Interviewer: What surface of the target does this binder cover?

Designer: The target is lipoprotein LpqN from Arthrobacter. The minibinder lays its fourth helix across a largely hydrophobic stretch of beta strands, bordered by a helix and by loops carrying charged residues. All structures and binding effects here come from a prediction model, not from experiments.

Interviewer: The target sequence is: MAGWVTRTIRPPLEVAVRAPAGWERVDVEHTELVLALAGMPAGVFRPSFVVVSYFSEEPLPQIALRAAEEAQQEYEDPLLISSEYLEHFGRAGRRIEFTYRIGETTVFVRRWILKLESRCLDVIASSTVGQVPLVRGAFDAMFSSLAWESAAA

The starting binder is: MSDDAAEWLAGLPDPRTLSAEELQEVVERLERIIADPRTEGQRANRALLVNLLIGYRDNLRAAREEEEARR

The first candidate changes I to K at position 54, in the fourth helix. What happens?

Designer: The isoleucine rests against the target's R46. With lysine, the design is predicted to bind far worse, and no reliable bound arrangement emerges. A positive charge beside that arginine is probably unwelcome. The starting design remains the running best.

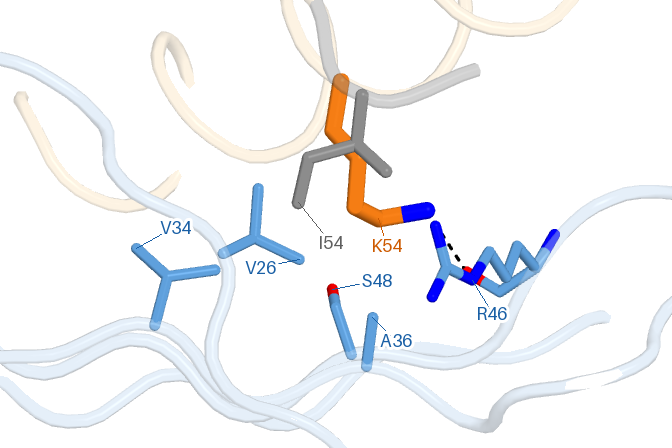
I to K at position 54, with the old side chain gray, the new one orange and target residues, including V34 and R46, blue. Each close-up shows one of several predicted models, with close polar atoms joined by dashes; only those that persist from model to model count as bonds in the text.

Interviewer: What about M to L at position 1?

Designer: This methionine, at the tip of the chain, has no lasting contact with the target. Predicted binding is essentially unchanged. Leucine finds no partner either, and it is not kept.

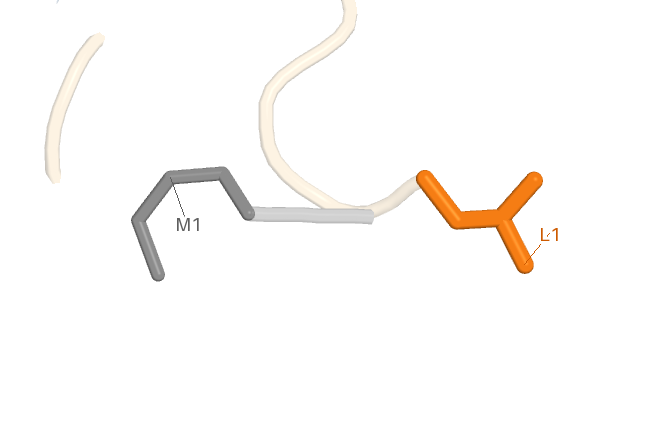
M to L at position 1, with the old binder overlaid on the new pose and no target residue close enough to draw.

Interviewer: And R to M at position 43?

Designer: The arginine, early in the fourth helix, has no steady partner on the target. This candidate is expected to be a stronger binder and becomes the running best. The binder shifts, and methionine settles against the target's V52, Y54 and D122. A flexible, nonpolar chain probably suits this patch of strands better than a charged one.

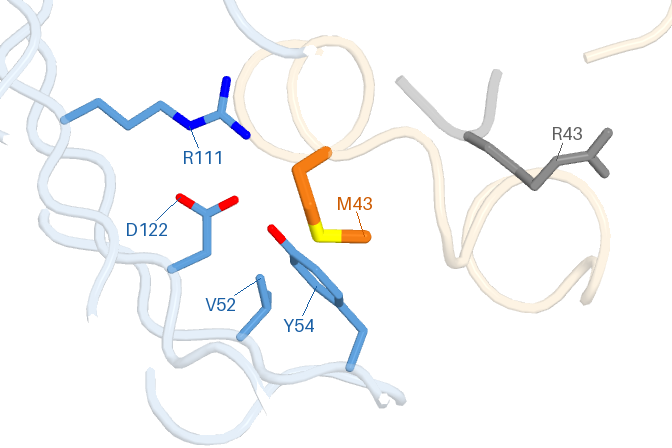
R to M at position 43 near target residues V52, Y54 and D122, with the old binder overlaid on the new pose.

Interviewer: How does R to K at position 57 fare?

Designer: Further along that helix, the arginine hydrogen bonds to the backbone of the target's D27. The mutation is predicted to impair binding, so arginine stays. Lysine only grazes D27, suggesting that charge alone cannot replace arginine's reach and hydrogen bonding groups.

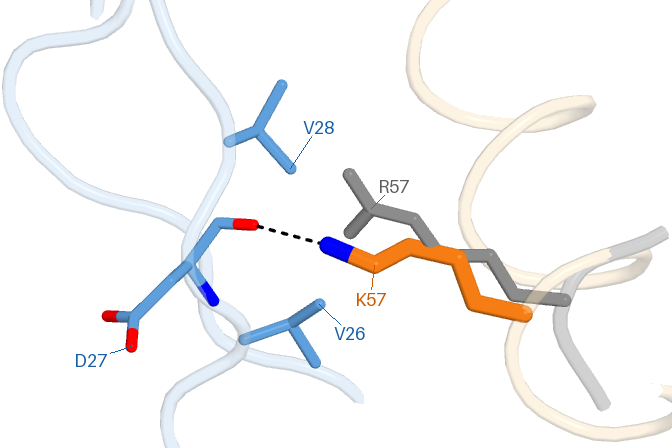
R to K at position 57, beside target residues V26, D27 and V28.

Interviewer: What about A to F at position 44 with A to R at position 47?

Designer: In the fourth helix, A44 touches the target's E70 and Y75, and A47 touches its I124. The pair is predicted to bind worse and is dropped. Phenylalanine reaches further, to the target's A67 and F98, while arginine forms a salt bridge with its D122 but sits near its R111. Crowding or charge repulsion could outweigh the added contacts.

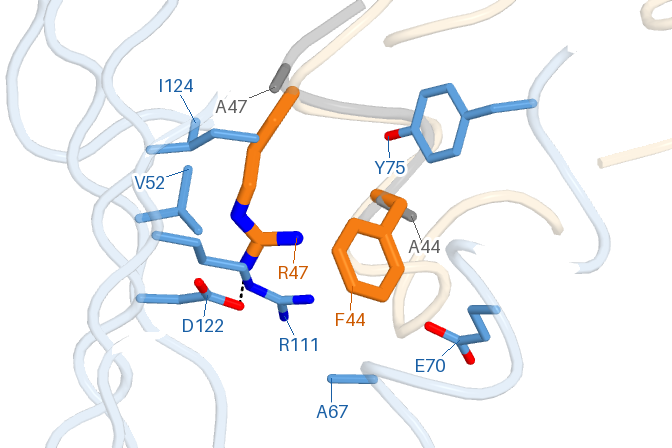
A to F at position 44 and A to R at position 47, with target residues including Y75, R111 and D122.

Interviewer: And E to R at position 40 with A to M at position 47?

Designer: E40, in the binder's third helix, forms a salt bridge with the target's R10, while A47 meets its I124. Together the mutations are predicted to improve binding, and both carry forward. Arginine lies against the target's H30, and methionine spans its Y75 and I124. Filling hydrophobic space without a charge plausibly helps, though either mutation could be responsible.

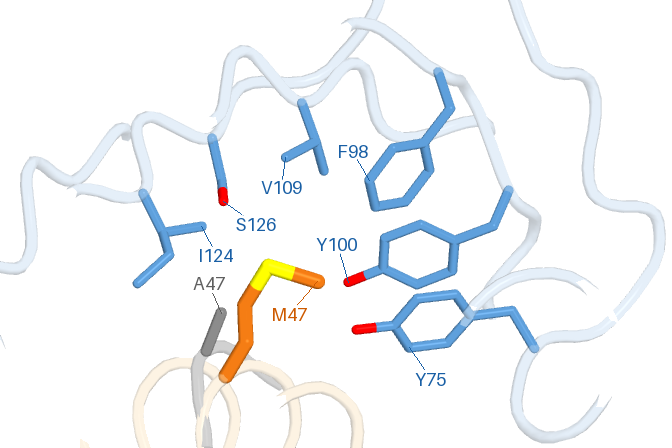
A to M at position 47, among target residues including Y75, Y100 and I124.

Interviewer: What follows from M to E at position 43 and M to A at position 47?

Designer: The binder's M43 covers the target's V52, Y54, D122 and I124, and M47 covers its Y75 and I124. This is expected to be a weaker binder, so both methionines stay. Glutamate retains only Y54, and alanine touches V52 and I124 but loses Y75. Reduced nonpolar packing is a likely cause.

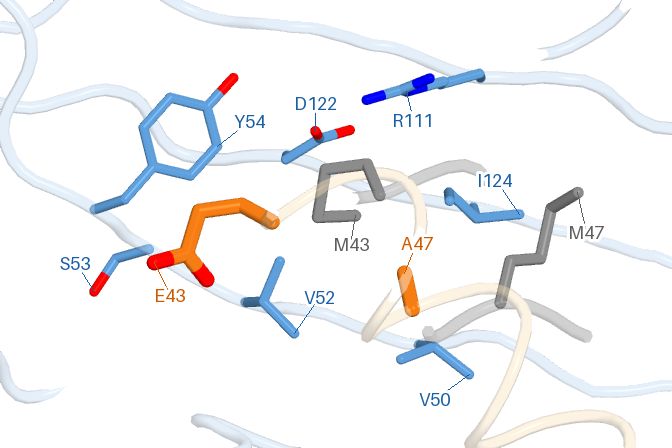
M to E at position 43 and M to A at position 47, with target residues including V52, Y54 and I124.

Interviewer: How about L to A at position 48 with D to E at position 58?

Designer: Both lie in the fourth helix, where leucine presses on the target's I102 and aspartate forms a salt bridge with its R46. The candidate is predicted to bind much worse and is set aside. Glutamate preserves the bridge, while alanine just brushes the target's Y75. I suspect the lost leucine packing, but the longer acid may also contribute.

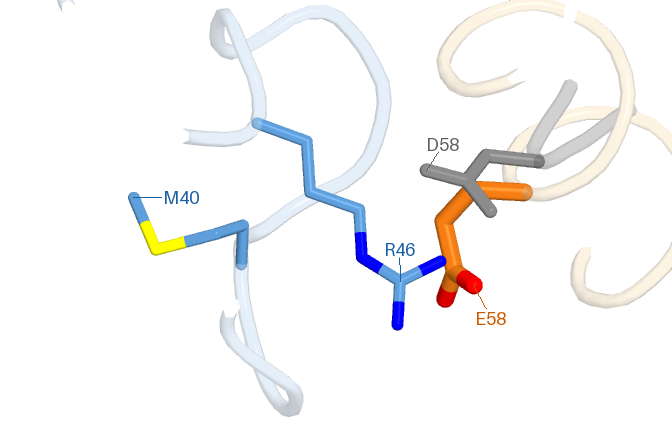
D to E at position 58, beside target residues M40 and R46.

Interviewer: And A to K at position 62?

Designer: This alanine, late in the fourth helix, hardly reaches the target's A42. The candidate is predicted to bind about equally well, leaving the running best unchanged. Lysine contacts A42 and hydrogen bonds to the backbone of the target's M40, but such peripheral contacts may be worth little.

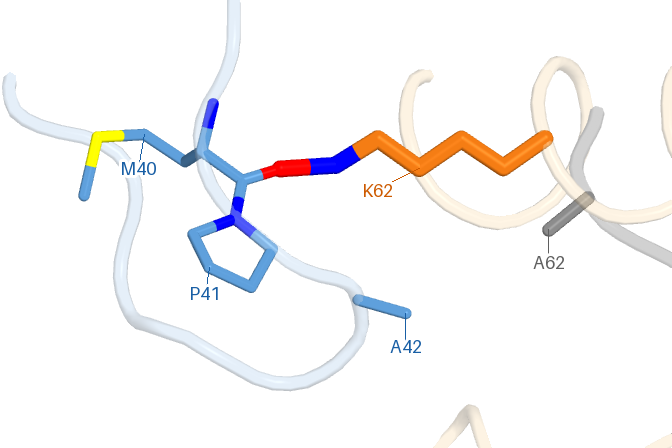
A to K at position 62, near target residues M40, P41 and A42.

Interviewer: What about A to E at position 35 with M to P at position 47?

Designer: The alanine, in the second helix, skims the target's E29 and H30, and the methionine rests on its Y75 and I124. The pair is predicted to impair binding severely and is dropped. The binder shifts, with glutamate near the similarly charged E29 and proline against the target's V52, D122 and I124. Repulsion could hurt, as could proline's tendency to disrupt a helix.

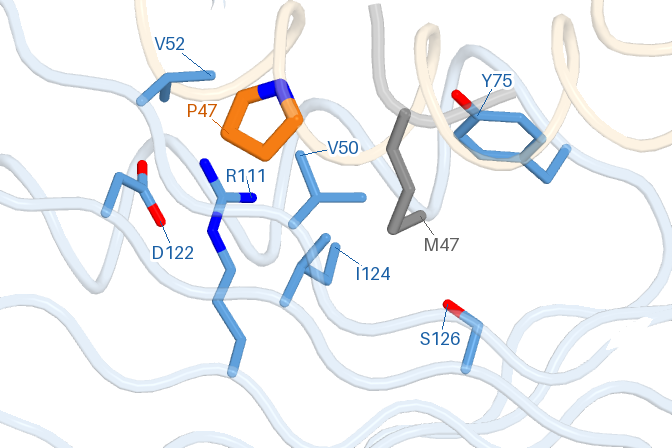
M to P at position 47, with target residues including V52, D122 and I124.

Interviewer: And M to A at position 43 with A to E at position 44?

Designer: The methionine lies across the target's strands, and the alanine sits against its E70, E74 and Y75. This candidate is expected to be a weaker binder and is not kept. The new alanine loses the target's V52 and I124. Glutamate bridges to its R111 but approaches its E70, so lost packing and repulsion are both plausible.

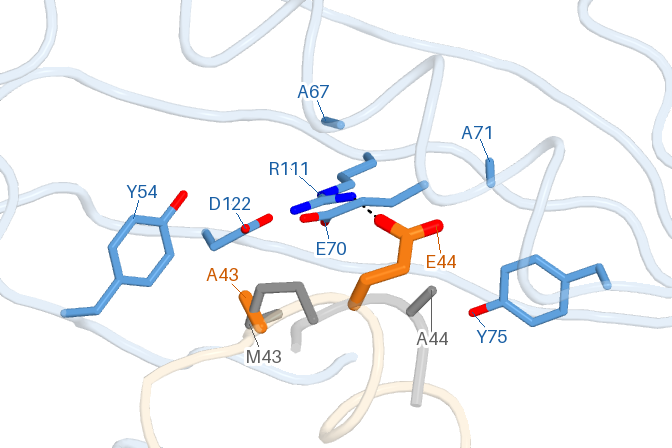
M to A at position 43 and A to E at position 44, with target residues including Y54, E70 and R111.

Interviewer: What does D to F at position 58 do?

Designer: The aspartate pairs with the target's R46. Phenylalanine is predicted to bind far worse, so aspartate stays. The ring touches the target's E24, A36 and R46, but offers no salt bridge, and its nonpolar bulk probably fits poorly among those charges.

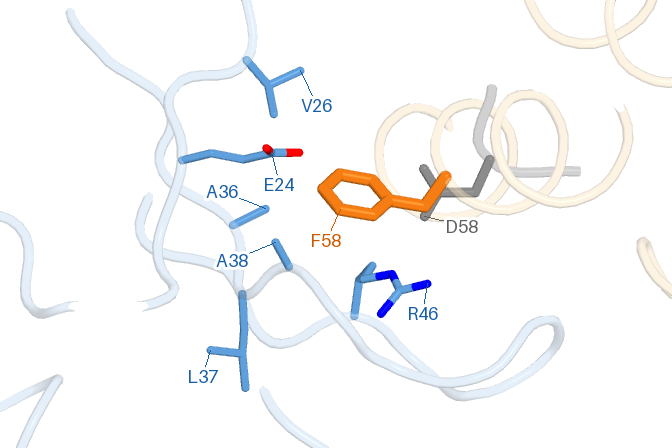
D to F at position 58, with target residues including E24, A36 and R46.

Interviewer: How about V to M at position 50 with N to F at position 51?

Designer: Midway along the fourth helix, valine touches the target's V28, while asparagine meets its F45 and hydrogen bonds to its S48. This is expected to be a much weaker binder and is discarded. The binder moves, and neither new residue holds a steady contact. The larger side chains may not fit, and the hydrogen bond is gone.

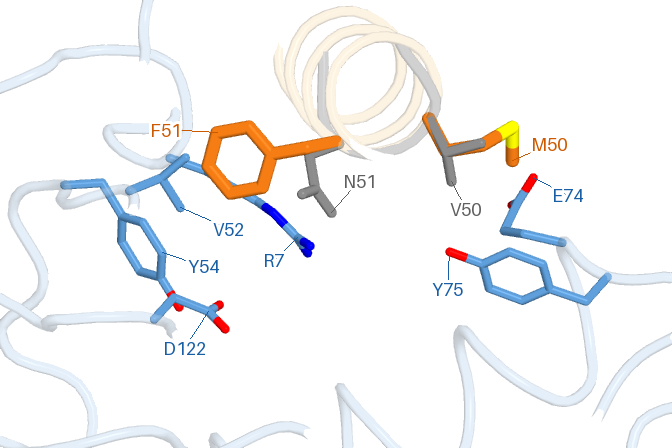
V to M at position 50 and N to F at position 51, with the old binder overlaid on the new pose and target residues including V52, Y54 and Y75.

Interviewer: And L to I at position 48 with D to P at position 58?

Designer: Leucine contacts the target's I102, and aspartate its R46. Predicted binding stays about level, and neither mutation is kept. Isoleucine meets the target's Y75 and Y100, while proline scarcely reaches R46. The salt bridge thus seems dispensable here, so its loss alone may not explain the phenylalanine result. The contacts do not show why proline is tolerated.

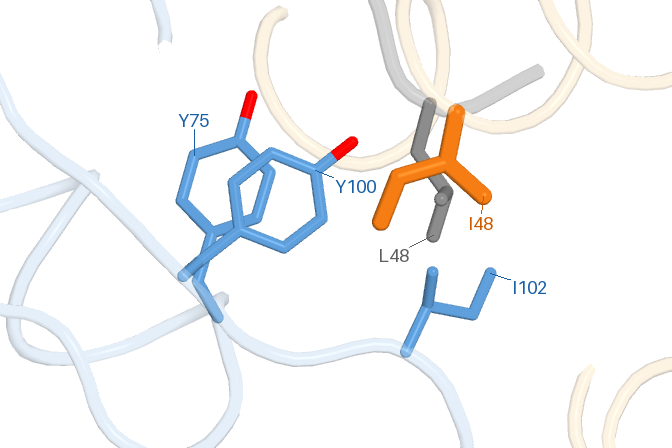
L to I at position 48, beside target residues Y75, Y100 and I102.

Interviewer: What about I to M at position 34 with Q to N at position 42?

Designer: The isoleucine, in the second helix, grazes the target's V28, E29 and H30, and the glutamine, in a loop, grazes its E70. The pair is predicted to bind better and becomes the running best. Both new residues still touch only lightly, while the binder's R57 trades its bond to the target's D27 for a salt bridge with E29 on the same loop. The contacts offer no clear explanation.

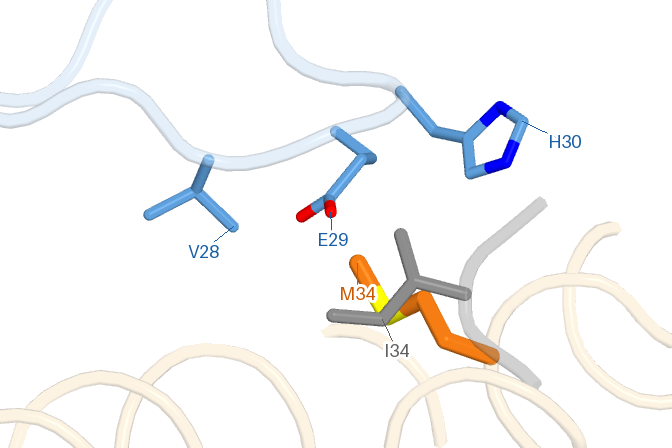
I to M at position 34, near target residues V28, E29 and H30.

Interviewer: And R to L at position 46 with A to N at position 62?

Designer: The binder's own R46, in the fourth helix, hydrogen bonds to the backbone of the target's H30 and leans on its V52. The alanine skims its A42. These mutations are predicted to improve binding, and both are kept. The new residues only brush those same partners, though the binder's M34 now rests on the target's E29. The cause of the gain is unclear.

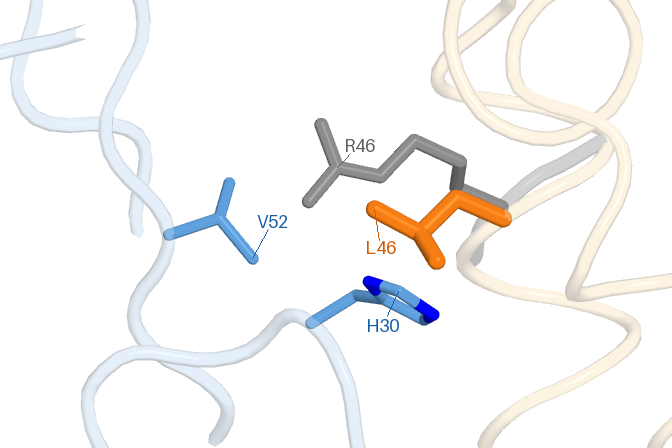
R to L at position 46, beside target residues H30 and V52.

Interviewer: How does I to T at position 54 fare?

Designer: Isoleucine still lies against the target's R46. Threonine is predicted to impair binding greatly and is dropped. It touches the target's V26, and there is a backbone hydrogen bond to R46. Taken with the lysine result, this suggests the site needs nonpolar bulk.

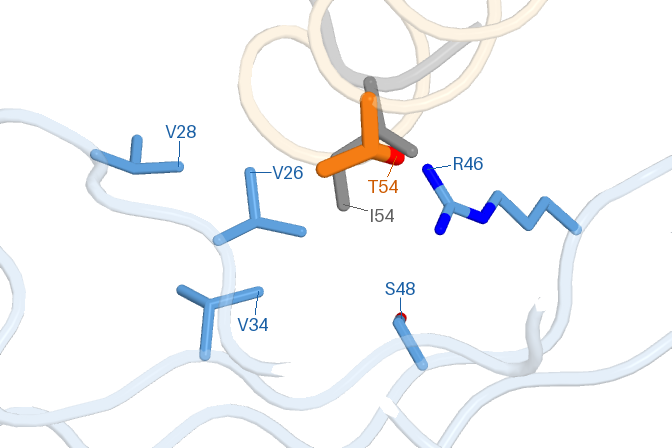
I to T at position 54, with target residues including V26, V34 and R46.

Interviewer: What about A to V at position 44 with V to L at position 50?

Designer: The alanine nestles against the target's E70, E74 and Y75, and the valine against its V28. The candidate is predicted to bind far worse and is not kept. The new valine reaches the target's F98 but loses the backbone hydrogen bond to Y75, while leucine adds the target's T31 and V50. Extra bulk at either site may unseat the helix.

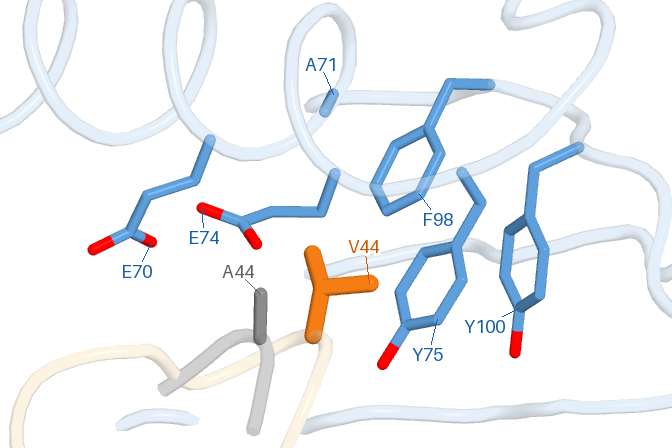
A to V at position 44, with target residues including E70, Y75 and F98.

Interviewer: Which design comes out best overall?

Designer: The one combining I to M at position 34, E to R at position 40, Q to N at position 42, R to M at position 43, R to L at position 46, A to M at position 47 and A to N at position 62. It is expected to be a far stronger binder than the start, with a confidently modelled interface.

Its sequence is: MSDDAAEWLAGLPDPRTLSAEELQEVVERLERIMADPRTRGNMANLMLLVNLLIGYRDNLRNAREEEEARR

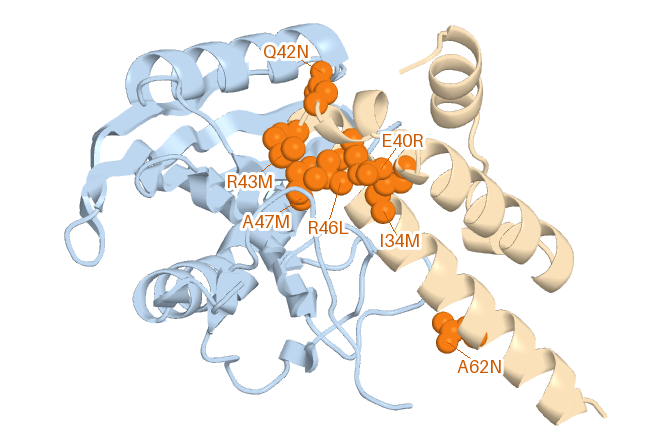
The whole final complex, with the target pale blue, the binder pale orange and side chains that differ from the start as orange spheres.

Interviewer: So what does this target want from a binder?

Designer: The predictions favor a helix presenting nonpolar side chains to the target's strands and neighboring loops: methionine at position 43, probably methionine at 47, leucine or isoleucine at 48, and isoleucine at 54. They also favor keeping the binder's compact A44 and V50 and its hydrogen bonding N51, though that evidence comes from paired mutations.

Around that core, they favor arginine at 57, facing the target's D27 and E29. Aspartate at 58 suits the target's R46, although that salt bridge appears replaceable. They argue against lysine or threonine at 54, an aromatic ring at 58 and, less certainly, proline or arginine at 47 and added bulk at 44, 50 or 51. Side chains that fit the available space and polarity seem to matter more than extra contacts.